# Side-chain changes in a minibinder against a PBP-family phospholipid-binding protein

The binder covers a surface made mostly of loops on a PBP-family phospholipid-binding protein from Beijerinckiaceae. This surface presents several prolines, a neighbouring phenylalanine and leucine, and exposed backbone groups. All structures and binding effects described here are inferred by computation, not observed in experiments.

Target sequence: MLEKMPPSGHLPRNVRPGLENLVYASDATEAPQSIRVESVAFDDHHPIPPLFTAEGESCSPPLRWRGVPDGAKAIVLIVEDADSPTPEPLVHALAWKTPGCDDDLIPGALTGKSAAIEGLRLGLNSFLTADWLPPDPPPGHGPHRYVFQVFAVDADAPKSEGAPDRTEVVNAMRGRVLAKGRLIGVYERAV

Starting minibinder, 93 residues: MSHLIKYYLKVLKKQMTNLGKRKKGLSPDDDDFDLDKDFDPDDLDDDEINRILRMLKSVIDRIEEAGDEEDEEVLEELEELYEKLMEVLEKRR

Here is the predicted structure of the unmutated complex.
Amino acid sequence: MLEKMPPSGHLPRNVRPGLENLVYASDATEAPQSIRVESVAFDDHHPIPPLFTAEGESCSPPLRWRGVPDGAKAIVLIVEDADSPTPEPLVHALAWKTPGCDDDLIPGALTGKSAAIEGLRLGLNSFLTADWLPPDPPPGHGPHRYVFQVFAVDADAPKSEGAPDRTEVVNAMRGRVLAKGRLIGVYERAV
Amino acid sequence: MSHLIKYYLKVLKKQMTNLGKRKKGLSPDDDDFDLDKDFDPDDLDDDEINRILRMLKSVIDRIEEAGDEEDEEVLEELEELYEKLMEVLEKRR
């Protein structure tokens, strides 16, 4: 039986889920892309400051969104790594926020230590904690795109008693997204 | 073992550890959970098992693709875990 052997000591840098595997690209969240998502900490497609990563303070970056249409009940925030070397993008943060309106998050708002923010319910990241999972990509893998996805929804939050996971949130949003937007931050670790 | 395989294993182990802690009423910060001793697949629901199986399949496929003899013991351990989780799901049918 013949086996194909990969080149010794080499794994492809392009092993990544891609933007097409994000919640944002899903049929479940089809909607006008009219929400503007921004951060005072970094520009779209630019580096996330190390402060907000595992190499710094590990707090969530500040975020703002504008253009939420009338009729939205809530805002859903999902942060995914489009380039994680995993079968699906790693979820770095998940949140359901009421009411559905233009709003801002201060630095650290997505940490699980604080429930002080009105109307904010954290969901489970890919490590199954209700928390900001800071960027910590494999050294030498190249840049990773962290996609801050904001959805304005006409839906009630998942009914589970605990923190909802990605599947529960997506199912709650399915067919109920009024508008969406995204901000891409980039982060890379050298070997 | 490559940085990518180590990353996959870190994600898998963290998922299993935190899920196991949740099933025992522990917080993620609790130090009183040993993955080797305290993790019980029978405590998980079908959706939780399937999430672990998807990650396991991905890690196994990546190790097999790399073909590094150094990783054979890890591969065998992961395949055994995969079979164990499949048995739990089948028992529930």

The binder's first helix runs past target Pro85, Pro138 and Phe127, while its second meets target Val15 and Pro87. Each step is compared with the parent sequence, the best design up to that point. Residues belong to the binder unless marked as the target's.

## Gln15→Trp, Asn18→Phe and Arg62→Ser

With these three changes, predicted affinity is far lower. In the parent sequence, Gln15 and Asn18 on the first helix hydrogen-bond to the backbone of target Ser126 and Phe127, and Arg62 on the second lies against target Val15. The variant cannot be placed reliably, so the loss of the two amides is only a plausible cause.

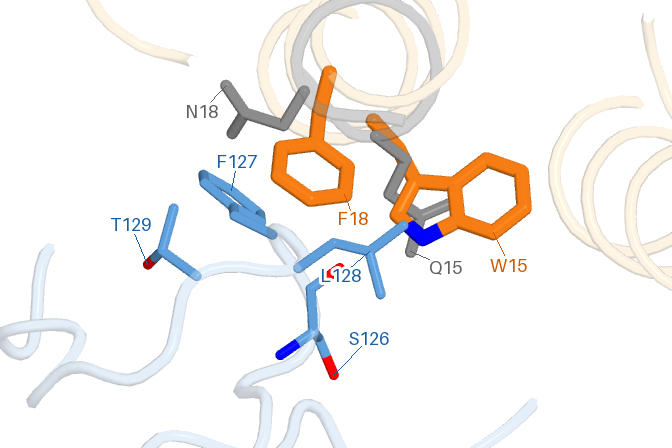
Gln15→Trp and Asn18→Phe near target Ser126 and Phe127, with old side chains gray, new ones orange and target residues blue. The close-ups each come from a single predicted structure, whose polar contacts are dashed; the description keeps to bonds found in a majority of the models.

## Ser2→Ile and Leu19→Phe

This pair makes the design much less likely to bind, by the model. Ser2, near the chain's start, has no lasting contact, whereas Leu19 rests on target Leu128. A phenyl ring may fit poorly there, but no dependable structure is available to show it.

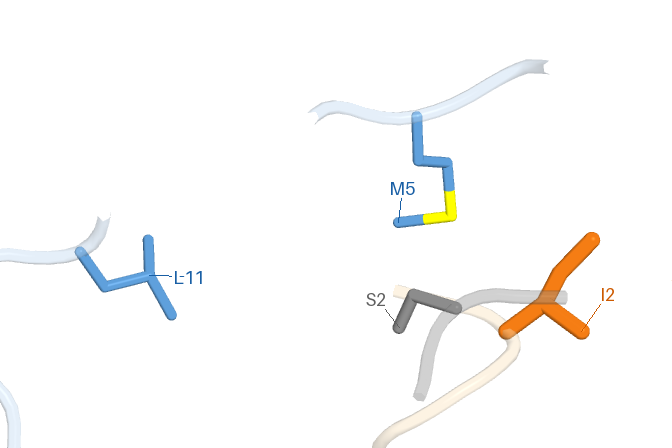
Ser2→Ile with target Met5 and Leu11.

## Lys14→Val and Asn18→Thr

The predicted effect of these first-helix changes is negative. Lys14 lies against target Phe127, and Asn18 bonds to that residue's backbone. The shorter, β-branched replacements may lack the reach and suit a helix less well, although the variant's placement is uncertain.

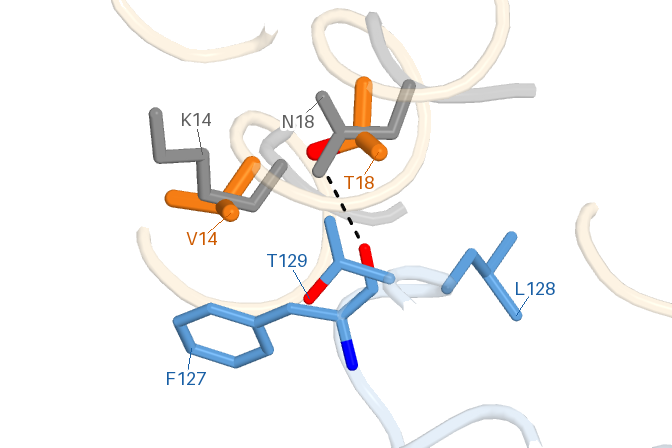
Lys14→Val and Asn18→Thr beside target Phe127, Leu128 and Thr129.

## Leu4→Trp, Gln15→Ile and Ser58→Trp

The modelled interface improves, and this variant becomes the parent sequence. On the second helix, Ser58 reaches only target Pro87, while Trp58 also covers target Val15 and Thr86, plausibly burying more nonpolar surface. As the binder shifts, residue 4 leaves target Pro85, Pro138 and His141 for target Leu11. Residue 15 trades its hydrogen bond for packing against target Phe127. This step alone cannot apportion the gain.

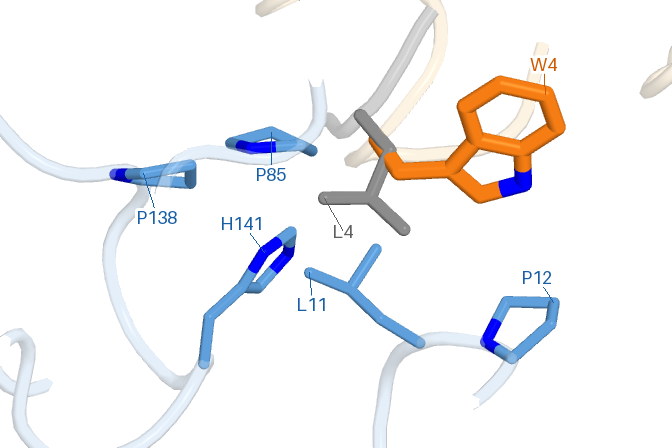
Leu4→Trp among target Leu11, Pro85, Pro138 and His141.

## Tyr7→Gln and Arg51→Lys

Predicted affinity is lower after these two changes. Tyr7, on the first helix, spans target Pro85, Pro137 and Pro138; in the shifted complex, Gln7 meets target Pro85 and His141. Lys51 keeps the contact that Arg51 makes with target Leu128. Aromatic rings stack well against prolines, which makes the missing tyrosine the likelier cause.

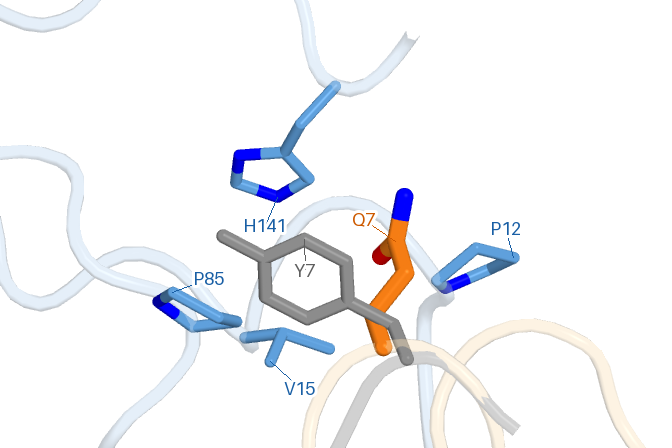
Tyr7→Gln near target Pro85 and His141, with the old binder overlaid on the new pose.

## Lys14→Arg, Pro28→Asp and Trp58→Ser

In this step the modelled interface deteriorates. Arg14 still meets target Phe127, and loop residue Asp28 still meets target Thr129, but Ser58 gives up target Val15 and Thr86. The binder moves, and a new hydrogen bond from Arg22 to the backbone of target Leu128 apparently fails to compensate.

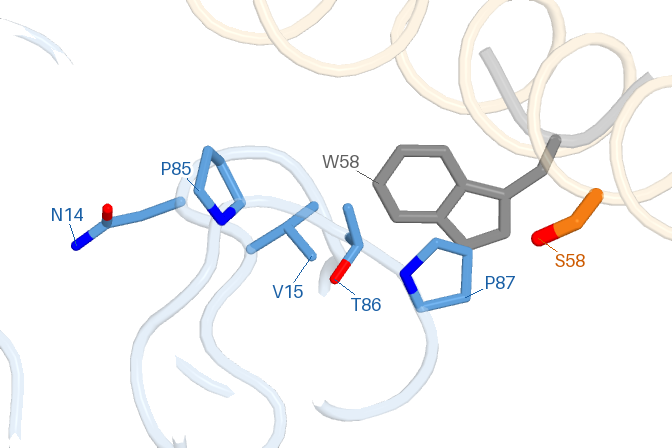
Trp58→Ser with target Val15, Pro85, Thr86 and Pro87.

## Pro28→Asp, Pro41→Asn and Trp58→Ser

By the model, this combination is less likely to bind. Asp28 only grazes target Thr129, and loop position 41 has no stable contact before or after. Ser58 again retains only target Pro87. The smaller side chain may explain both this decline and the last, though both variants also carry Asp28.

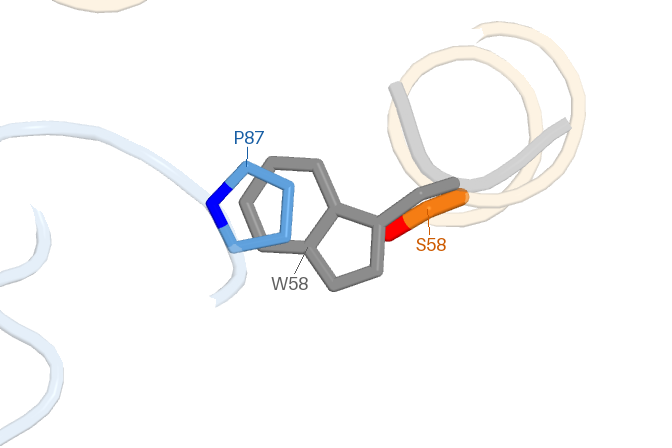
Trp58→Ser beside target Pro87, with the old binder overlaid on the new pose.

## Trp4→Leu and Ile15→Gln

Restoring these two starting residues has a positive predicted effect, and both carry forward. Leu4 returns to target Pro85, and Gln15 recovers its bond to the backbone of target Ser126. With the accompanying shift, His3 meets target Pro139 and Lys10 bonds to the backbone of target Asp136. The parent sequence now differs from the start only by Trp58, which isolates that change as favorable in the model.

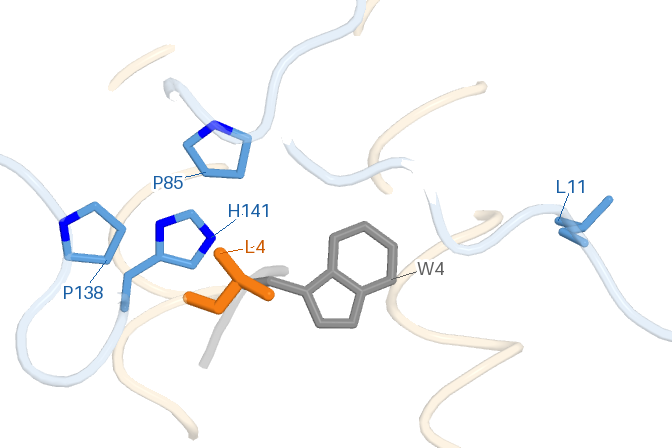
Trp4→Leu among target Leu11, Pro85, Pro138 and His141.

## Thr17→Ile, Arg22→Ile and Trp58→Ser

Predicted affinity falls sharply, and no trustworthy complex emerges. In the parent sequence, Thr17 has no persistent contact, Arg22 skims target Leu124 and Leu128, and Trp58 covers target Pro85, Thr86 and Pro87. Losing the indole probably contributes, but the two isoleucines on the first helix may add to the cost.

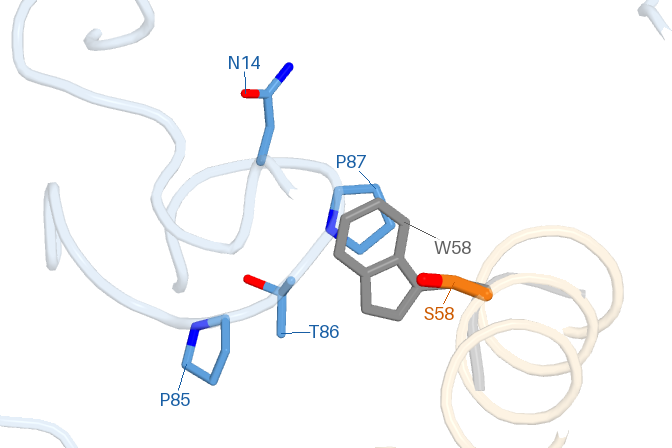
Trp58→Ser near target Pro85, Thr86 and Pro87, with the variant overlaid on the earlier pose.

## Leu19→Asn and Met55→Glu

These changes have a strongly negative predicted effect. Asn19 stays against target Leu128, and Glu55 sits on target Pro87, where Met55 of the second helix only brushes target Thr86 and Pro87. Lys10 also loses its bond to the target backbone. Both replacements bring polar groups against nonpolar surface, where shedding water is probably costly.

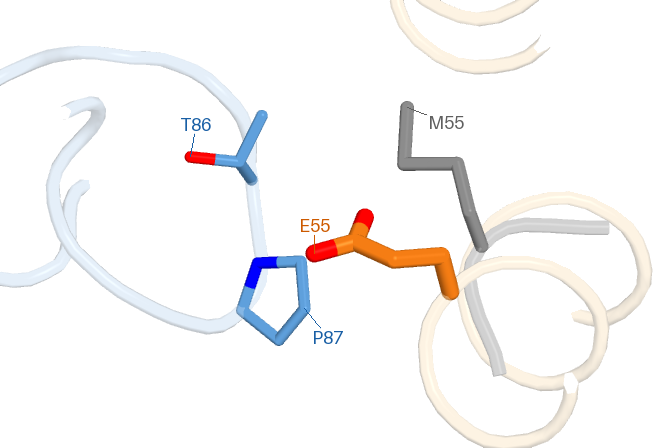
Met55→Glu beside target Thr86 and Pro87.

## Gln15→Leu and Asp61→Val

Predicted affinity is essentially unchanged, and the parent sequence stays. Leu15 packs against target Leu128 in place of the hydrogen bond to target Ser126, and Arg51 reaches the same leucine as the binder shifts. Neither residue at position 61 holds a contact. The added packing may roughly offset the lost bond.

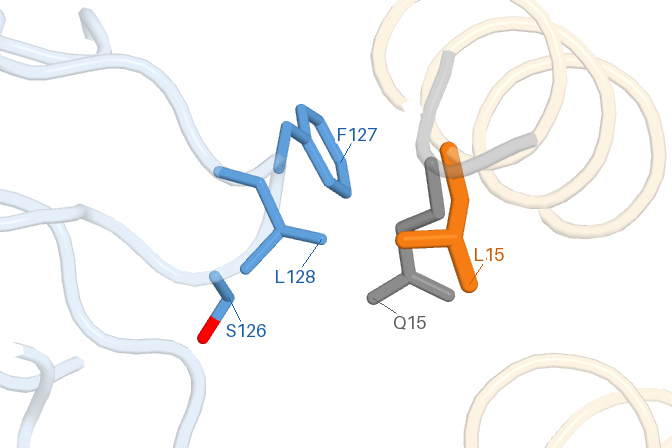
Gln15→Leu with target Ser126, Phe127 and Leu128.

## His3→Asp and Tyr7→Ser

The model rates this variant far less likely to bind and gives it no reliable placement. In the parent sequence, His3 rests on target Pro139, and Tyr7 on target Pro85, Pro137 and Pro138. Small polar side chains probably cannot cover these prolines as rings do, in keeping with the Gln7 variant.

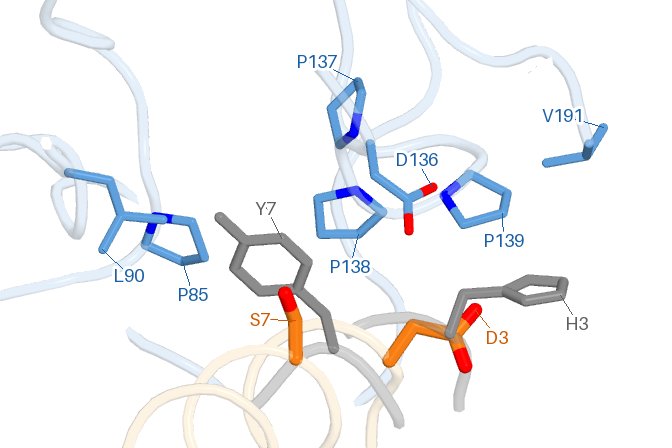
His3→Asp and Tyr7→Ser near target Pro85, Pro137, Pro138 and Pro139.

## Tyr8→Met and Arg62→Ala

Together these changes give higher predicted affinity, and both enter the parent sequence. Met8 on the first helix lies against target Pro85, as Tyr8 does, and position 62 remains in marginal contact with target Pro12. Leu4 gains target Arg13, while Lys10 and Arg51 each lose a polar contact. Smaller side chains may let the helices settle more easily, but the contacts do not clearly explain the gain.

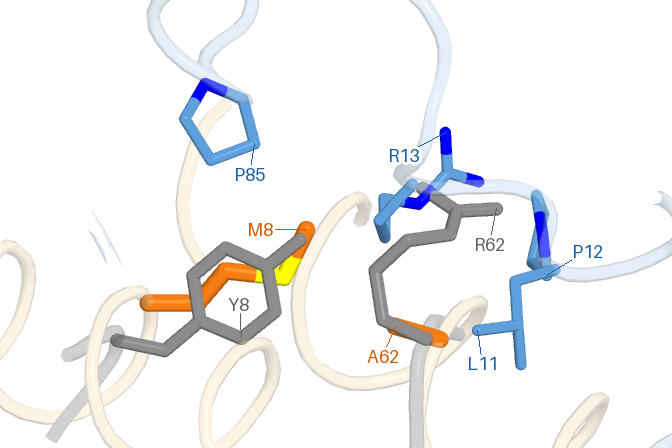
Tyr8→Met and Arg62→Ala with target Pro12, Arg13 and Pro85.

## Met8→Trp, Trp58→Ser and Ala62→Lys

The modelled interface deteriorates greatly, and the binder adopts a different pose. Trp8 bonds to the backbone of target Pro85 and covers target Thr86 and Pro87, and Lys62 also reaches that last proline. Ser58 hardly contacts the patch that Trp58 covers. In this combination, a tryptophan on the first helix does not seem to replace the one on the second.

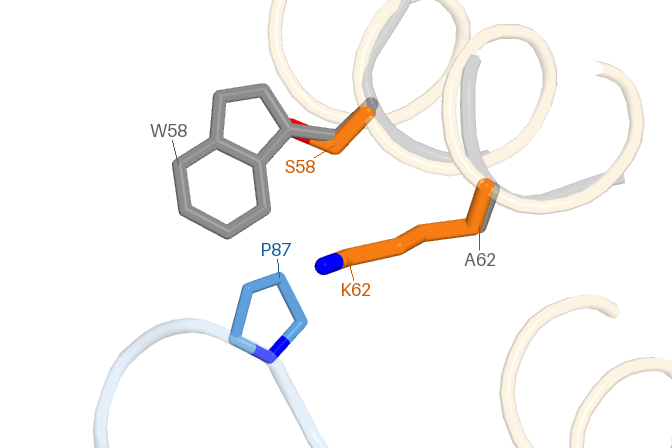
Trp58→Ser and Ala62→Lys beside target Pro87, with the old binder overlaid on the new pose.

## Asn18→Leu and Glu65→Ile

Much lower predicted affinity follows these changes. Leu18 lies against target Leu128 but cannot form the amide's bond to target Phe127. Ile65, on the second helix, firms up a faint contact with target Leu11. The binder shifts, and Lys10 loses its salt bridge to target Asp136. The extra nonpolar contact appears to be a poor exchange for these polar anchors.

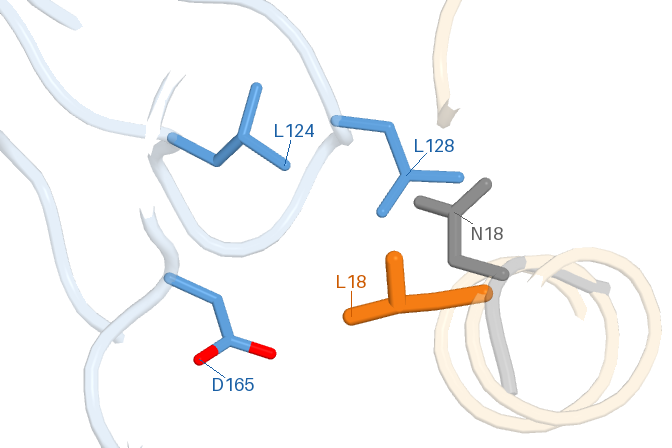
Asn18→Leu near target Leu124 and Leu128, with the old binder overlaid on the new pose.

## Leu4→Tyr, Ala62→Leu and Glu65→Lys

Here the predicted effect is large and negative. Residue 4 moves from target Arg13 and Pro85 to target Pro138 and His141, and positions 62 and 65 lose their slight contacts. Like Trp4 earlier, Tyr4 abandons target Pro85, suggesting that leucine fits better, although neither aromatic is tested alone.

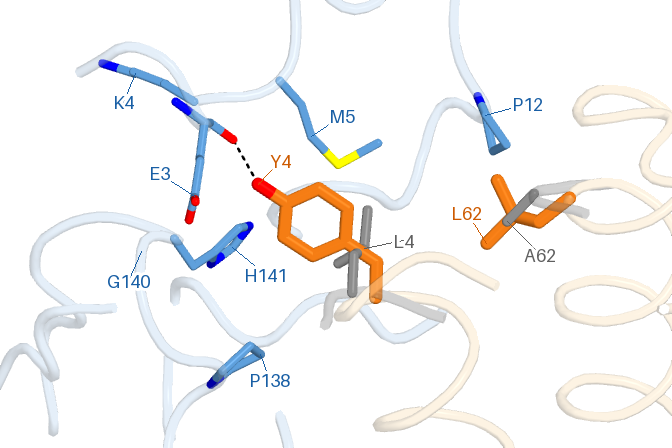
Leu4→Tyr and Ala62→Leu with target Pro12, Pro138 and His141.

## The resulting design and the target's preferences

The best design overall carries Tyr8→Met, Ser58→Trp and Arg62→Ala. By the model, it is far more likely to bind than the start, and its interface is predicted with confidence.

Final sequence: MSHLIKYMLKVLKKQMTNLGKRKKGLSPDDDDFDLDKDFDPDDLDDDEINRILRMLKWVIDAIEEAGDEEDEEVLEELEELYEKLMEVLEKRR

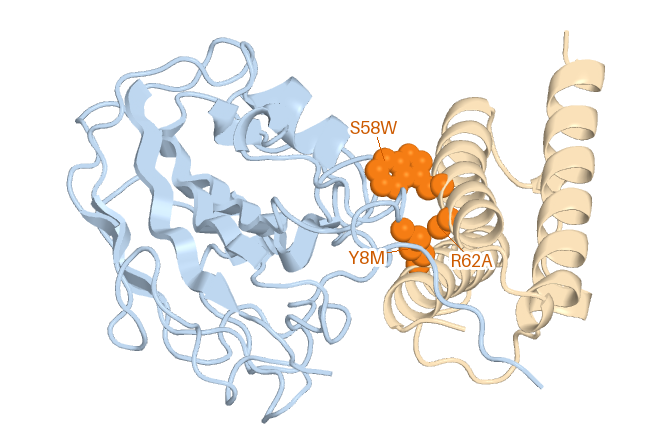
The whole final complex, with the target pale blue, the binder pale orange and side chains that differ from the start as orange spheres.

The predictions favor broad rings over the target's prolines: Trp58 across target Val15 and Pro85 to Pro87, and Tyr7 against target Pro85, Pro137 and Pro138. Medium-sized nonpolar side chains complete the packing, with Leu4 and Met8 on target Pro85, Val11 on target Phe127 and Leu19 on target Leu128. Alanine suffices at position 62 alongside Met8.

They also favor keeping the polar anchors, Asn18 to the backbone of target Phe127 and Lys10 to target Asp136. Gln15 adds a backbone hydrogen bond, though leucine appears tolerated there. On evidence drawn from combined changes, the predictions disfavor serine at 58, loss of the ring at 7, bulky aromatics at 4, replacement of Asn18, and polar side chains at 19 and 55.